Side-chain replacements in an antibody Fv directed at the ZSCAN4 SCAN box

The target is the SCAN box domain of human zinc finger and SCAN domain-containing protein 4: RMVLNSFQDSNNSYARQELQRLYRIFHSWLQPEKHSKDEIISLLVLEQFMIGGHCNDKASVKEKWKSSGKNLERFIEDLTDDS

The starting Fv comprises heavy (HC) and light (LC) variable domains: VH: QVQLVQSGAEVKKPGSSVKVSCKASGGTFSNSIIHWVRQAPGQGLEWMGEILIDTDTTDYNQRFKGRVTITADESTSTAYMELSSLRSEDTAVYYCARKVPDLDEGVYIIWGQGTLVTVSS VL: DIVMTQTPLSLSVTPGQPASISCRSSQSLLDKVGLSYLHWYLQKPGQSPQLLIYEASNRFSGVPDRFSGSGSGTDFTLKISRVEAEDVGVYYCMQELQTPLTFGQGTKLEIK

A model of the two together, with the target as the first chain:
């Protein structure tokens, strides 16, 4: 739902709060102090993969991700076209 | 509704271990950070550690010097905290707390009901 | 570790009167975008802690508007404009900027 641009003089305040909220959410999800850059990229790629409807069983995908050692290259290799 | 239900009270002898469970219902468990916090009788709150469910990453308060192990089982939406080499000063109520980043609701934390662990001979 | 210091540790208030609790951190709780990772909890007698204020000044859903938080960086204040009987309990500030997460000592609020 979009309520953007309904704000006149408070546009900067609303936008600032929304940017702070989004930063807080993504920081809490991606935990950049506890992940390498490659791990963050992999998390973002995996999330888009699951959102994009290429995944019929999110639990199975997450298990394969863990068994790959959380390595995107190995995860891709393990997906092989056996489905 | 998002809820956390913890296992029941336990009485333990010094030197033994206790494992407290924390079952989550509602919301997506895998996006969660599960914290463990304890409160000795008449005392304040002390953070013990956390687990990031998504990446299975843990971080522990060094005050417990490796006596704490935090794990999770995504298939049952349950987190566990095990405290080993129990002493009488470990008598406390142990809480789990769940931190959830949510695009609609922001980032929020809910608490379980607490589990009393009594350590006595 | 970030040390959180609350004052006062005990507060006795006549119903309908205001109350104010202070929390000070040993280092700044500001993040890169200007949020202070300071939260306020109320633990009512016999209950687990419940969130009141998150990120210094935002009331959590369902919290009455007589509760307000203010402050930034290292100095924070929780105010109750008109204390009611159900406000009795122990109030804690907590920092979430870095691990280990740390709490203030608690402020016990009682009704006179």
């Amino acid at each position: 739902r979009m309520v953007l641009n309904s704000f006149q003089d408070s546009n900067n305040s609303y936008a600032r709060q929304e940017l702070q909220r989004l930063y807080r959410i993504f920081h809490s999800w991606l935990q950049p102090e506890k992940h390498s850059k490659d791990e963050i990229i992999s998390l973002l790629v995996l999330e888009q993969f699951m959102i994009g409807g290429h995944c019929n069983d999110k639990a199975s995908v997450k298990e394969k991700w863990k068994s790959s050692g959380k390595n995107l290259e190995r995860f891709i290799e393990d997906l092989t076209d056996d489905s | 509704q998002v809820q956390l239900v913890q296992s029941g009270a336990e009485v333990k002898k010094p030197g033994s271990s206790v494992k407290v469970s924390c079952k989550a219902s509602g919301g997506t468990f895998s996006n969660s950070i599960i914290h463990w916090v304890r409160q000795a009788p008449g005392q304040g709150l002390e953070w013990m550690g956390e687990i990031l469910i998504d990446t299975d990453t843990t971080d522990y308060n060094q005050r417990f010097k490796g006596r704490v192990t935090i794990t999770a089982d995504e298939s049952t939406s349950t987190a566990y905290m095990e405290l080993s080499s129990l002493r009488s000063e470990d008598t406390a109520v142990y809480y789990c707390a769940r931190k959830v980043p949510d695009l609609d609701e922001g980032v929020y934390i809910i608490w379980g009901q607490g589990t009393l662990v009594t350590v006595s001979s | 570790d970030i040390v959180m210091t609350q004052t006062p540790l005990s507060l006795s208030v006549t119903p309908g009167q205001p109350a104010s609790i202070s929390c000070r951190s040993s280092q700044s709780l500001l993040d890169k975008v200007g949020l202070s990772y300071l939260h306020w909890y109320l633990q009512k007698p016999g209950q687990s802690p419940q969130l009141l204020i998150y990120e210094a000044s935002n009331r959590f859903s369902g919290v009455p508007d007589r509760f307000s938080g203010s402050g930034s960086g290292t100095d924070f204040t929780l105010k109750i404009s008109r204390v009611e009987a159900e406000d009795v309990g122990v109030y804690y500030c907590m920092q979430e900027l870095q691990t280990p997460l740390t709490f203030g000592q608690g402020t016990k609020l009682e009704i006179k």

The site includes a helical stretch from Q20 to W29, a loop bearing Q31, K34 and H35, the helical residues L43, L46, E47 and M50, and the lysines K62, K66 and K70. Binder residues carry HC or LC, and unprefixed residues belong to the target. Numbering is sequential along each chain, following no antibody scheme.

All structures and binding outcomes here are computed, and none is measured. Each candidate derives from the best design so far, the incumbent, and its replacements are discarded unless stated otherwise.

1. HC N31->Y + HC P101->I alters a starting design that has no reliable pose. Carrying both, the binder is predicted to bind far better and becomes the incumbent. HC Y31 hydrogen-bonds to E47, and HC I101 rests against S28 and W29. The larger side chains plausibly anchor the antibody, although their contributions cannot be separated.

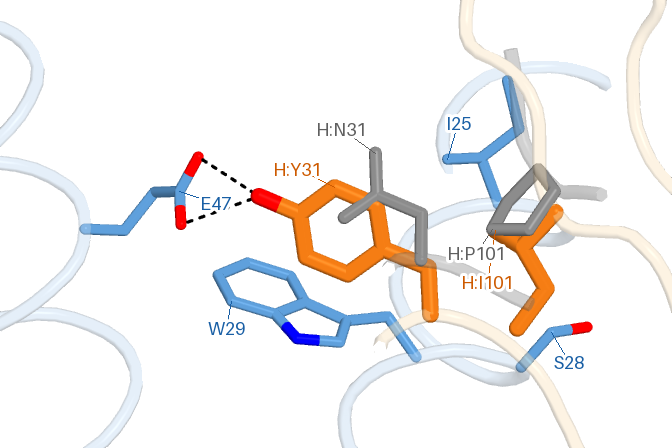
HC N31->Y + HC P101->I beside S28, W29 and E47, with old side chains gray, new ones orange and target residues blue. These views use one predicted model apiece and draw its polar contacts as dashes; the text counts only contacts that most of the models share.

2. HC T55->S + HC D102->S + LC L35->V changes residues that respectively contact H35 and L43, graze I25, and meet Q20. The model suggests that this probably diminishes binding. Most of these contacts persist, and HC S55 adds a backbone hydrogen bond to K70. However, it leaves L43 while HC L52 leaves H35, so thinner packing may be responsible.

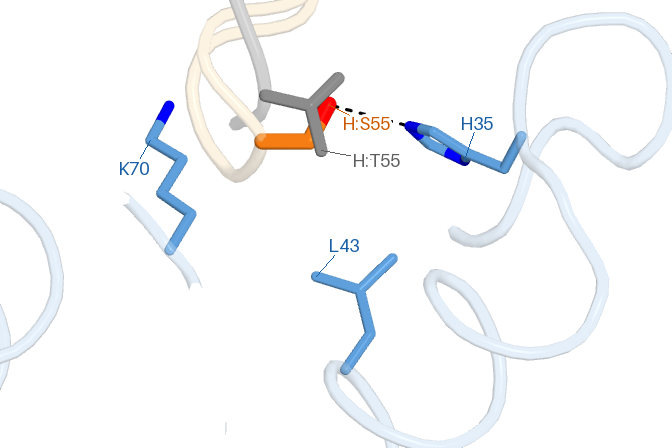
HC T55->S beside H35, L43 and K70.

3. HC L52->N + HC D59->W replaces a leucine lying against Q31, K34 and H35 and an aspartate salt-bridged to K34. Against the target, this variant is predicted to perform on par with the incumbent. HC N52 hydrogen-bonds to Q31 and the W29 backbone, while HC W59 lies against K34. These gains may offset the lost charge pair.

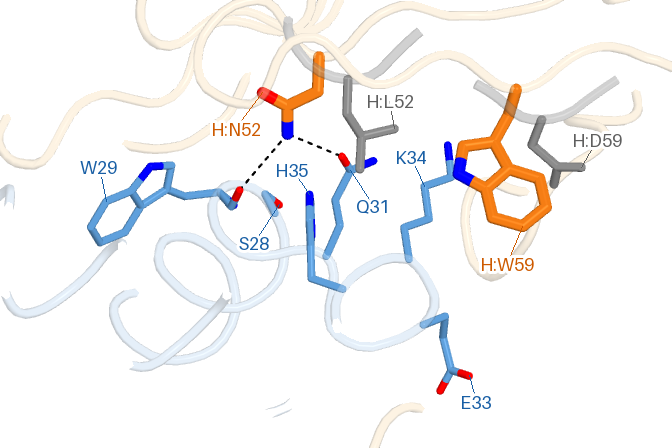
HC L52->N + HC D59->W beside W29, Q31 and K34.

4. HC D54->F + HC D59->W removes two aspartates, the first hydrogen-bonded to W29 and touching L43, the second paired with K34. With these replacements, the binder is expected to bind less tightly, though with some doubt. The pose shifts, placing HC F54 among W29, L43, L46, E47, M50 and K62, and HC W59 against H35. Lost contacts with Q31 and K34 may outweigh the new packing.

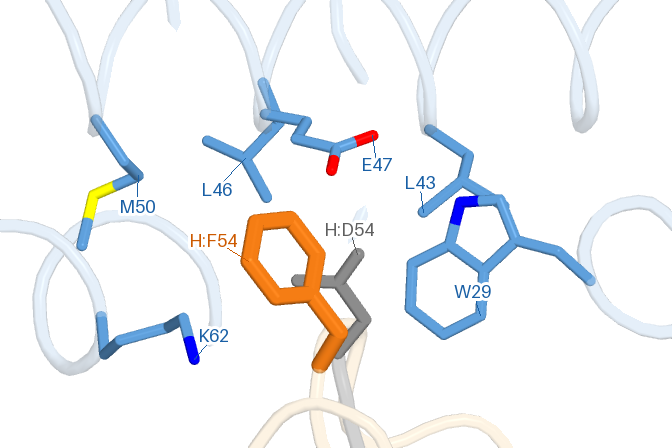
HC D54->F near W29, L43 and M50, with the old binder superimposed on the new pose.

5. HC I33->T + HC D102->I + LC L35->A alters contacts with Q31, I25 (marginal) and Q20, respectively. Following these replacements, the target is predicted to be bound worse than by the incumbent. HC T33 hydrogen-bonds to Q31, but the other two make no lasting contact. Alanine is presumably too short to reach Q20.

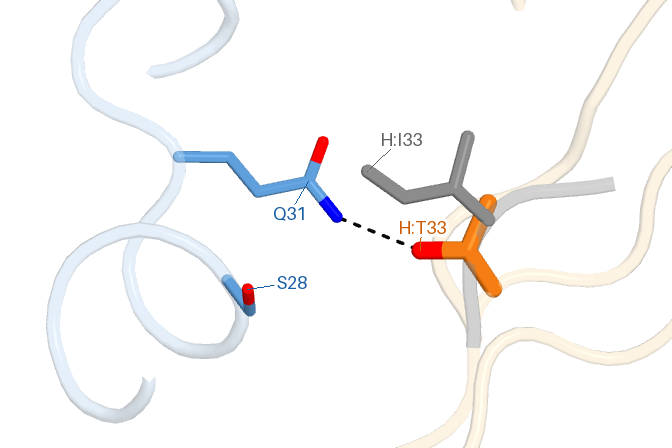
HC I33->T beside S28 and Q31.

6. HC S30->Q + LC L35->M + LC T99->D replaces residues that respectively graze K62, touch Q20 and hydrogen-bond to K34. Carrying them, the binder is modelled to bind worse than the incumbent. Each position keeps its partner, and LC D99 forms a salt bridge. The cost may lie elsewhere, since H35 loses contacts and HC D54 approaches the similarly charged E47.

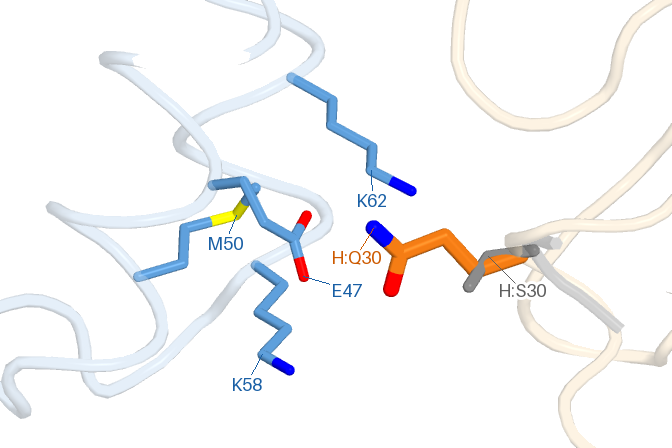
HC S30->Q near E47 and K62, with the old binder superimposed on the new pose.

7. HC D54->F + HC D59->W + LC E96->D replaces the aspartates contacting W29, L43 and K34, and shortens a glutamate salt-bridged to R24. According to the model, the combination enhances binding, and it becomes the incumbent. HC F54 occupies the largely hydrophobic patch around L43, HC W59 covers Q31, K34 and H35, and LC D96 retains the bridge. Only LC E96->D distinguishes this design from candidate 4, so the shorter acid may permit a pose that suits both rings.

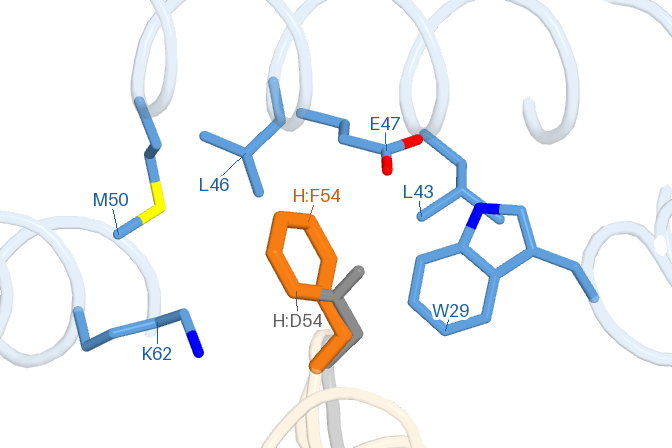
HC D54->F near W29, L43 and L46, with the old binder superimposed on the new pose.

8. In HC T28->S + HC L52->N + LC L30->V + LC D31->N, only two original residues engage the target: HC L52 at W29 and LC D31 at Y23. The variant is predicted to perform worse than the incumbent. HC N52 bonds to Q31 and the W29 backbone, but LC N31 only grazes Y23, and HC F54 leaves L46 and K62. These losses may dominate.

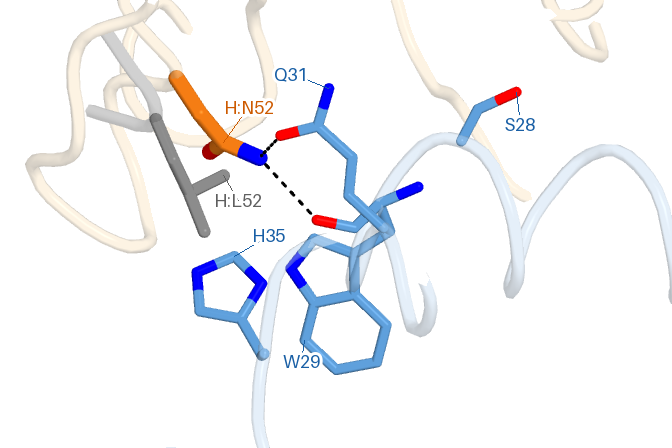
HC L52->N beside W29, Q31 and H35.

9. HC V107->I + LC H39->Y enlarges a valine set against R24, I25 and S28 and a histidine hydrogen-bonded to R24. With both, the binder is expected to bind less tightly. LC Y39 preserves the hydrogen bond, whereas HC I107 loses S28, suggesting little room for added bulk around R24.

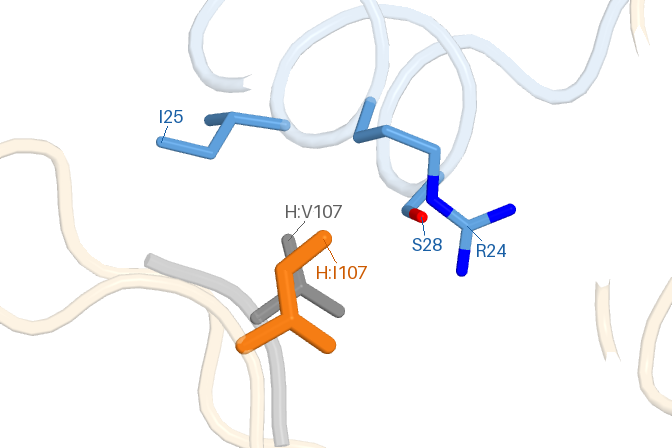
HC V107->I beside R24, I25 and S28.

10. HC E50->L + HC L52->A replaces a glutamate salt-bridged to K34 and a leucine resting on W29. Following this change, the target is predicted to be bound far worse. HC L50 finds no stable partner, and HC A52 merely brushes Q31. Removing the charge pair and nearby packing together probably loosens the second heavy-chain binding loop.

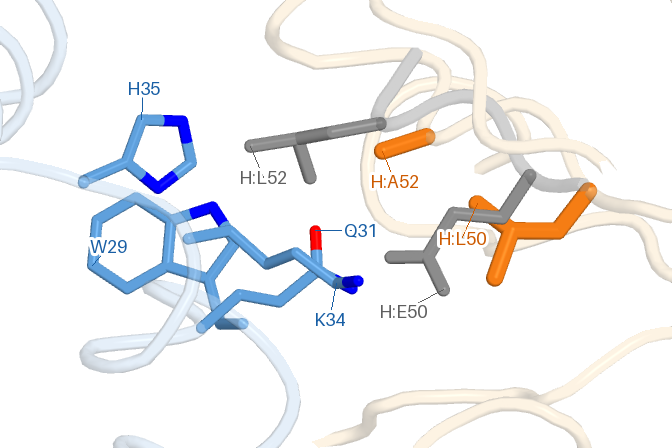
HC E50->L + HC L52->A beside W29, Q31 and K34.

11. HC T28->S + HC L52->N + HC V100->I + HC D102->S changes the leucine on W29, an aspartate grazing R21 and I25, and two residues without stable contacts. Carrying these, the binder is computed to bind slightly worse. HC N52 again bonds to Q31 and the W29 backbone, but HC F54 loses packing against L46 and K62, perhaps cancelling that gain.

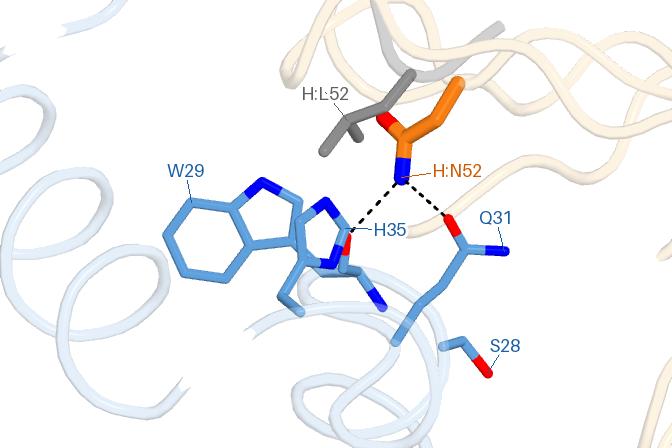
HC L52->N beside S28, W29 and Q31.

12. HC Y31->N + HC D104->E + LC L30->V + LC L35->V affects residues that respectively engage W29 and E47, graze R21, lack a stable partner, and touch Q20. The model indicates greatly diminished binding. HC N31 only brushes R1 and HC E104 is disengaged, although LC V35 reaches Q20 and R24. Losing the tyrosine's ring and its hydrogen bond to E47 is the likeliest cause, but is not isolated.

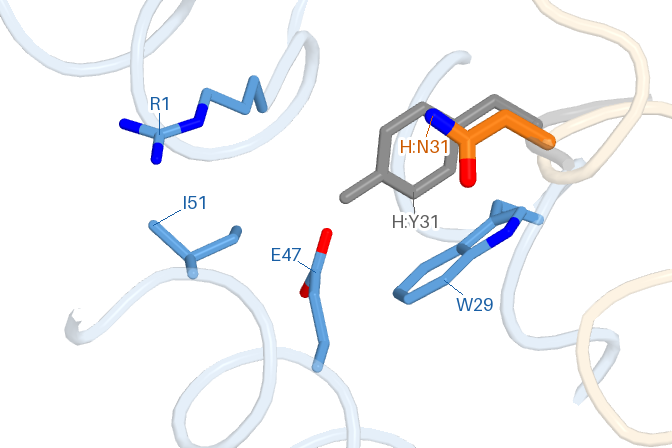
HC Y31->N near R1, W29 and E47.

13. LC D31->N + LC L35->V alters residues lying against Y23 and Q20. This variant is predicted to perform worse than the incumbent. Both contacts survive, so the local packing does not explain the result, although farther away HC F54 loses its backbone hydrogen bond to K62.

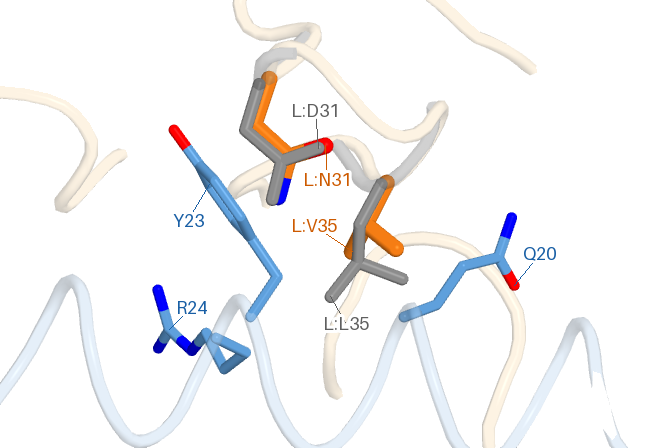
LC D31->N + LC L35->V beside Q20, Y23 and R24.

14. HC L52->N + LC D31->N + LC N58->R changes partners of W29 and Y23, together with a disengaged asparagine. With these, the binder is expected to bind less tightly. HC N52 forms its usual hydrogen bonds, LC N31 scarcely reaches Y23, and LC R58 finds no partner. Reduced packing by HC Y31 at E47 and HC F54 at L46 may contribute.

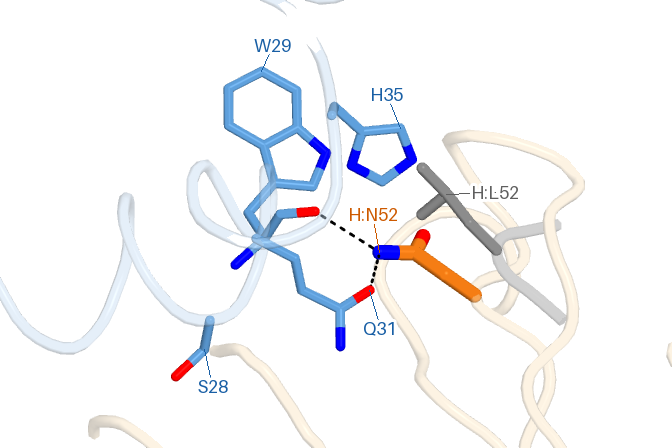
HC L52->N near W29, Q31 and H35.

15. HC L52->N + HC T55->S + HC D102->S + HC I109->T replaces residues that respectively touch W29, engage W65, graze R21 and I25, and lack a stable partner. Following these replacements, the target is predicted to be bound better, and the candidate becomes the incumbent. HC N52 hydrogen-bonds to Q31 and the W29 backbone, HC S55 to H35 and K70, and HC T57 to H35. This polar network may work cooperatively, since HC N52, HC S55 and HC S102 all appeared in earlier candidates that brought no improvement. A contribution from HC T109 cannot be excluded.

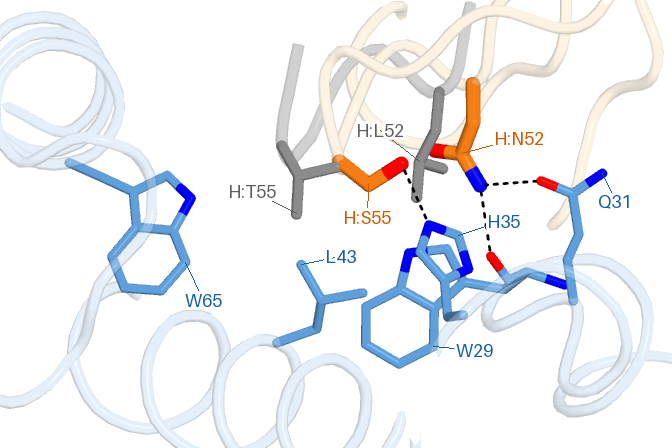
HC L52->N + HC T55->S near W29, Q31, H35 and W65.

16. HC W59->H + HC V107->D replaces the tryptophan covering Q31, K34 and H35 and the valine against R24, I25 and S28. Carrying both, the binder is predicted to bind worse. HC H59 hydrogen-bonds to K34 and HC D107 forms a salt bridge with R24, but these polar gains apparently fail to repay the broader packing lost.

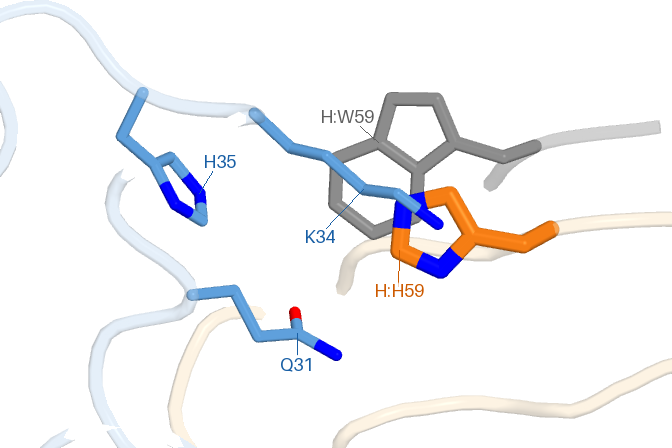
HC W59->H beside Q31, K34 and H35.

17. HC Y31->E + HC S55->H + HC W59->Q + HC I101->S changes the tyrosine on W29 and E47, two partners of H35, and the isoleucine on I25, S28 and W29. The model indicates sharply diminished binding. In a shifted pose, HC E31 pairs with K62, HC H55 bonds to the W29 backbone, HC Q59 grazes K34 and HC S101 bonds to S28. These contacts probably cannot compensate for the lost nonpolar surface and the broken bridge from HC E50 to K34.

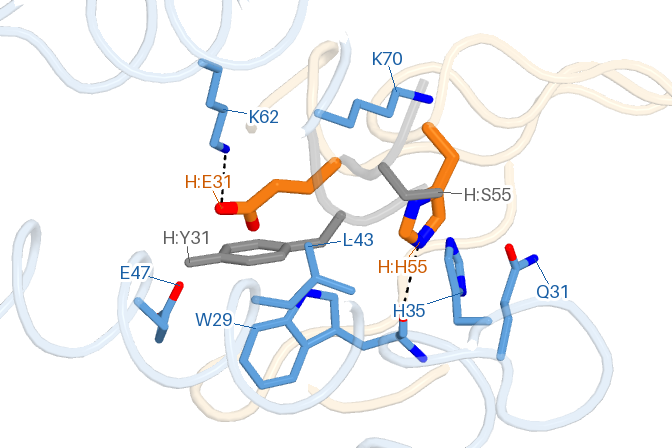
HC Y31->E + HC S55->H near W29, H35, E47 and K62.

18. HC Y31->N + HC W59->D + LC N58->R removes the rings contacting W29 and E47 and the loop around K34, and alters a disengaged asparagine. The variant is predicted to perform worse than the incumbent. HC D59 pairs with K34 and LC R58 hydrogen-bonds to Q20, but HC N31 hardly reaches W29. Aromatic packing again appears difficult to replace.

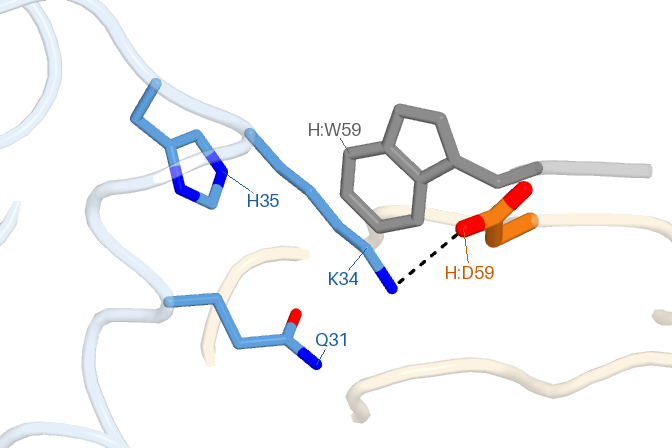
HC W59->D beside Q31, K34 and H35.

Candidate 15 is the best design overall, predicted to bind far better than the start through an interface modelled with moderate confidence: VH: QVQLVQSGAEVKKPGSSVKVSCKASGGTFSYSIIHWVRQAPGQGLEWMGEINIFSDTTWYNQRFKGRVTITADESTSTAYMELSSLRSEDTAVYYCARKVISLDEGVYTIWGQGTLVTVSS VL: DIVMTQTPLSLSVTPGQPASISCRSSQSLLDKVGLSYLHWYLQKPGQSPQLLIYEASNRFSGVPDRFSGSGSGTDFTLKISRVEAEDVGVYYCMQDLQTPLTFGQGTKLEIK

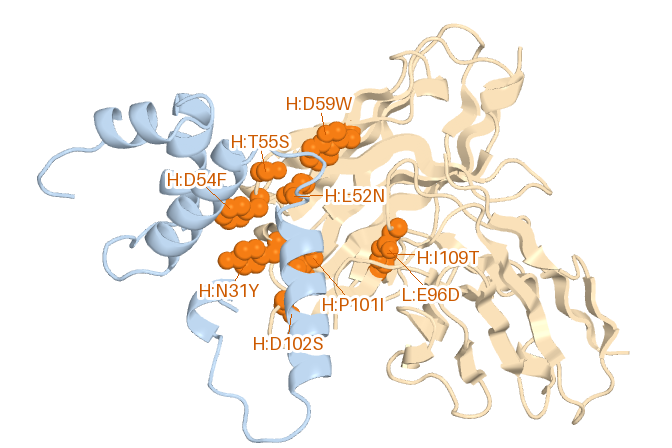
The final complex, with the target pale blue, the binder pale orange and side chains differing from the start as orange spheres.

The predictions favor a binder that combines broad packing with well-placed polar groups. The packing comes from tyrosine at HC 31 against W29 and E47, phenylalanine at HC 54 against L43 and L46, tryptophan at HC 59 over the K34 loop, and aliphatic HC I101 and HC V107 along I25 and S28. Small polar residues at HC 52 and HC 55 are favored in combination, bonding to W29, Q31 and H35. Acids meet the basic residues: HC E50 at K34, HC D56 at K70, HC E74 at K62 and K66, and LC E55 and the short LC D96 at R24.

The predictions disfavor trading the aromatic residues for smaller polar ones, removing the acid at HC 50, adding bulk around R24, or disturbing LC D31 and LC L35 beside Y23 and Q20. Because the replacements come in groups, these preferences are better supported for combinations than for individual positions.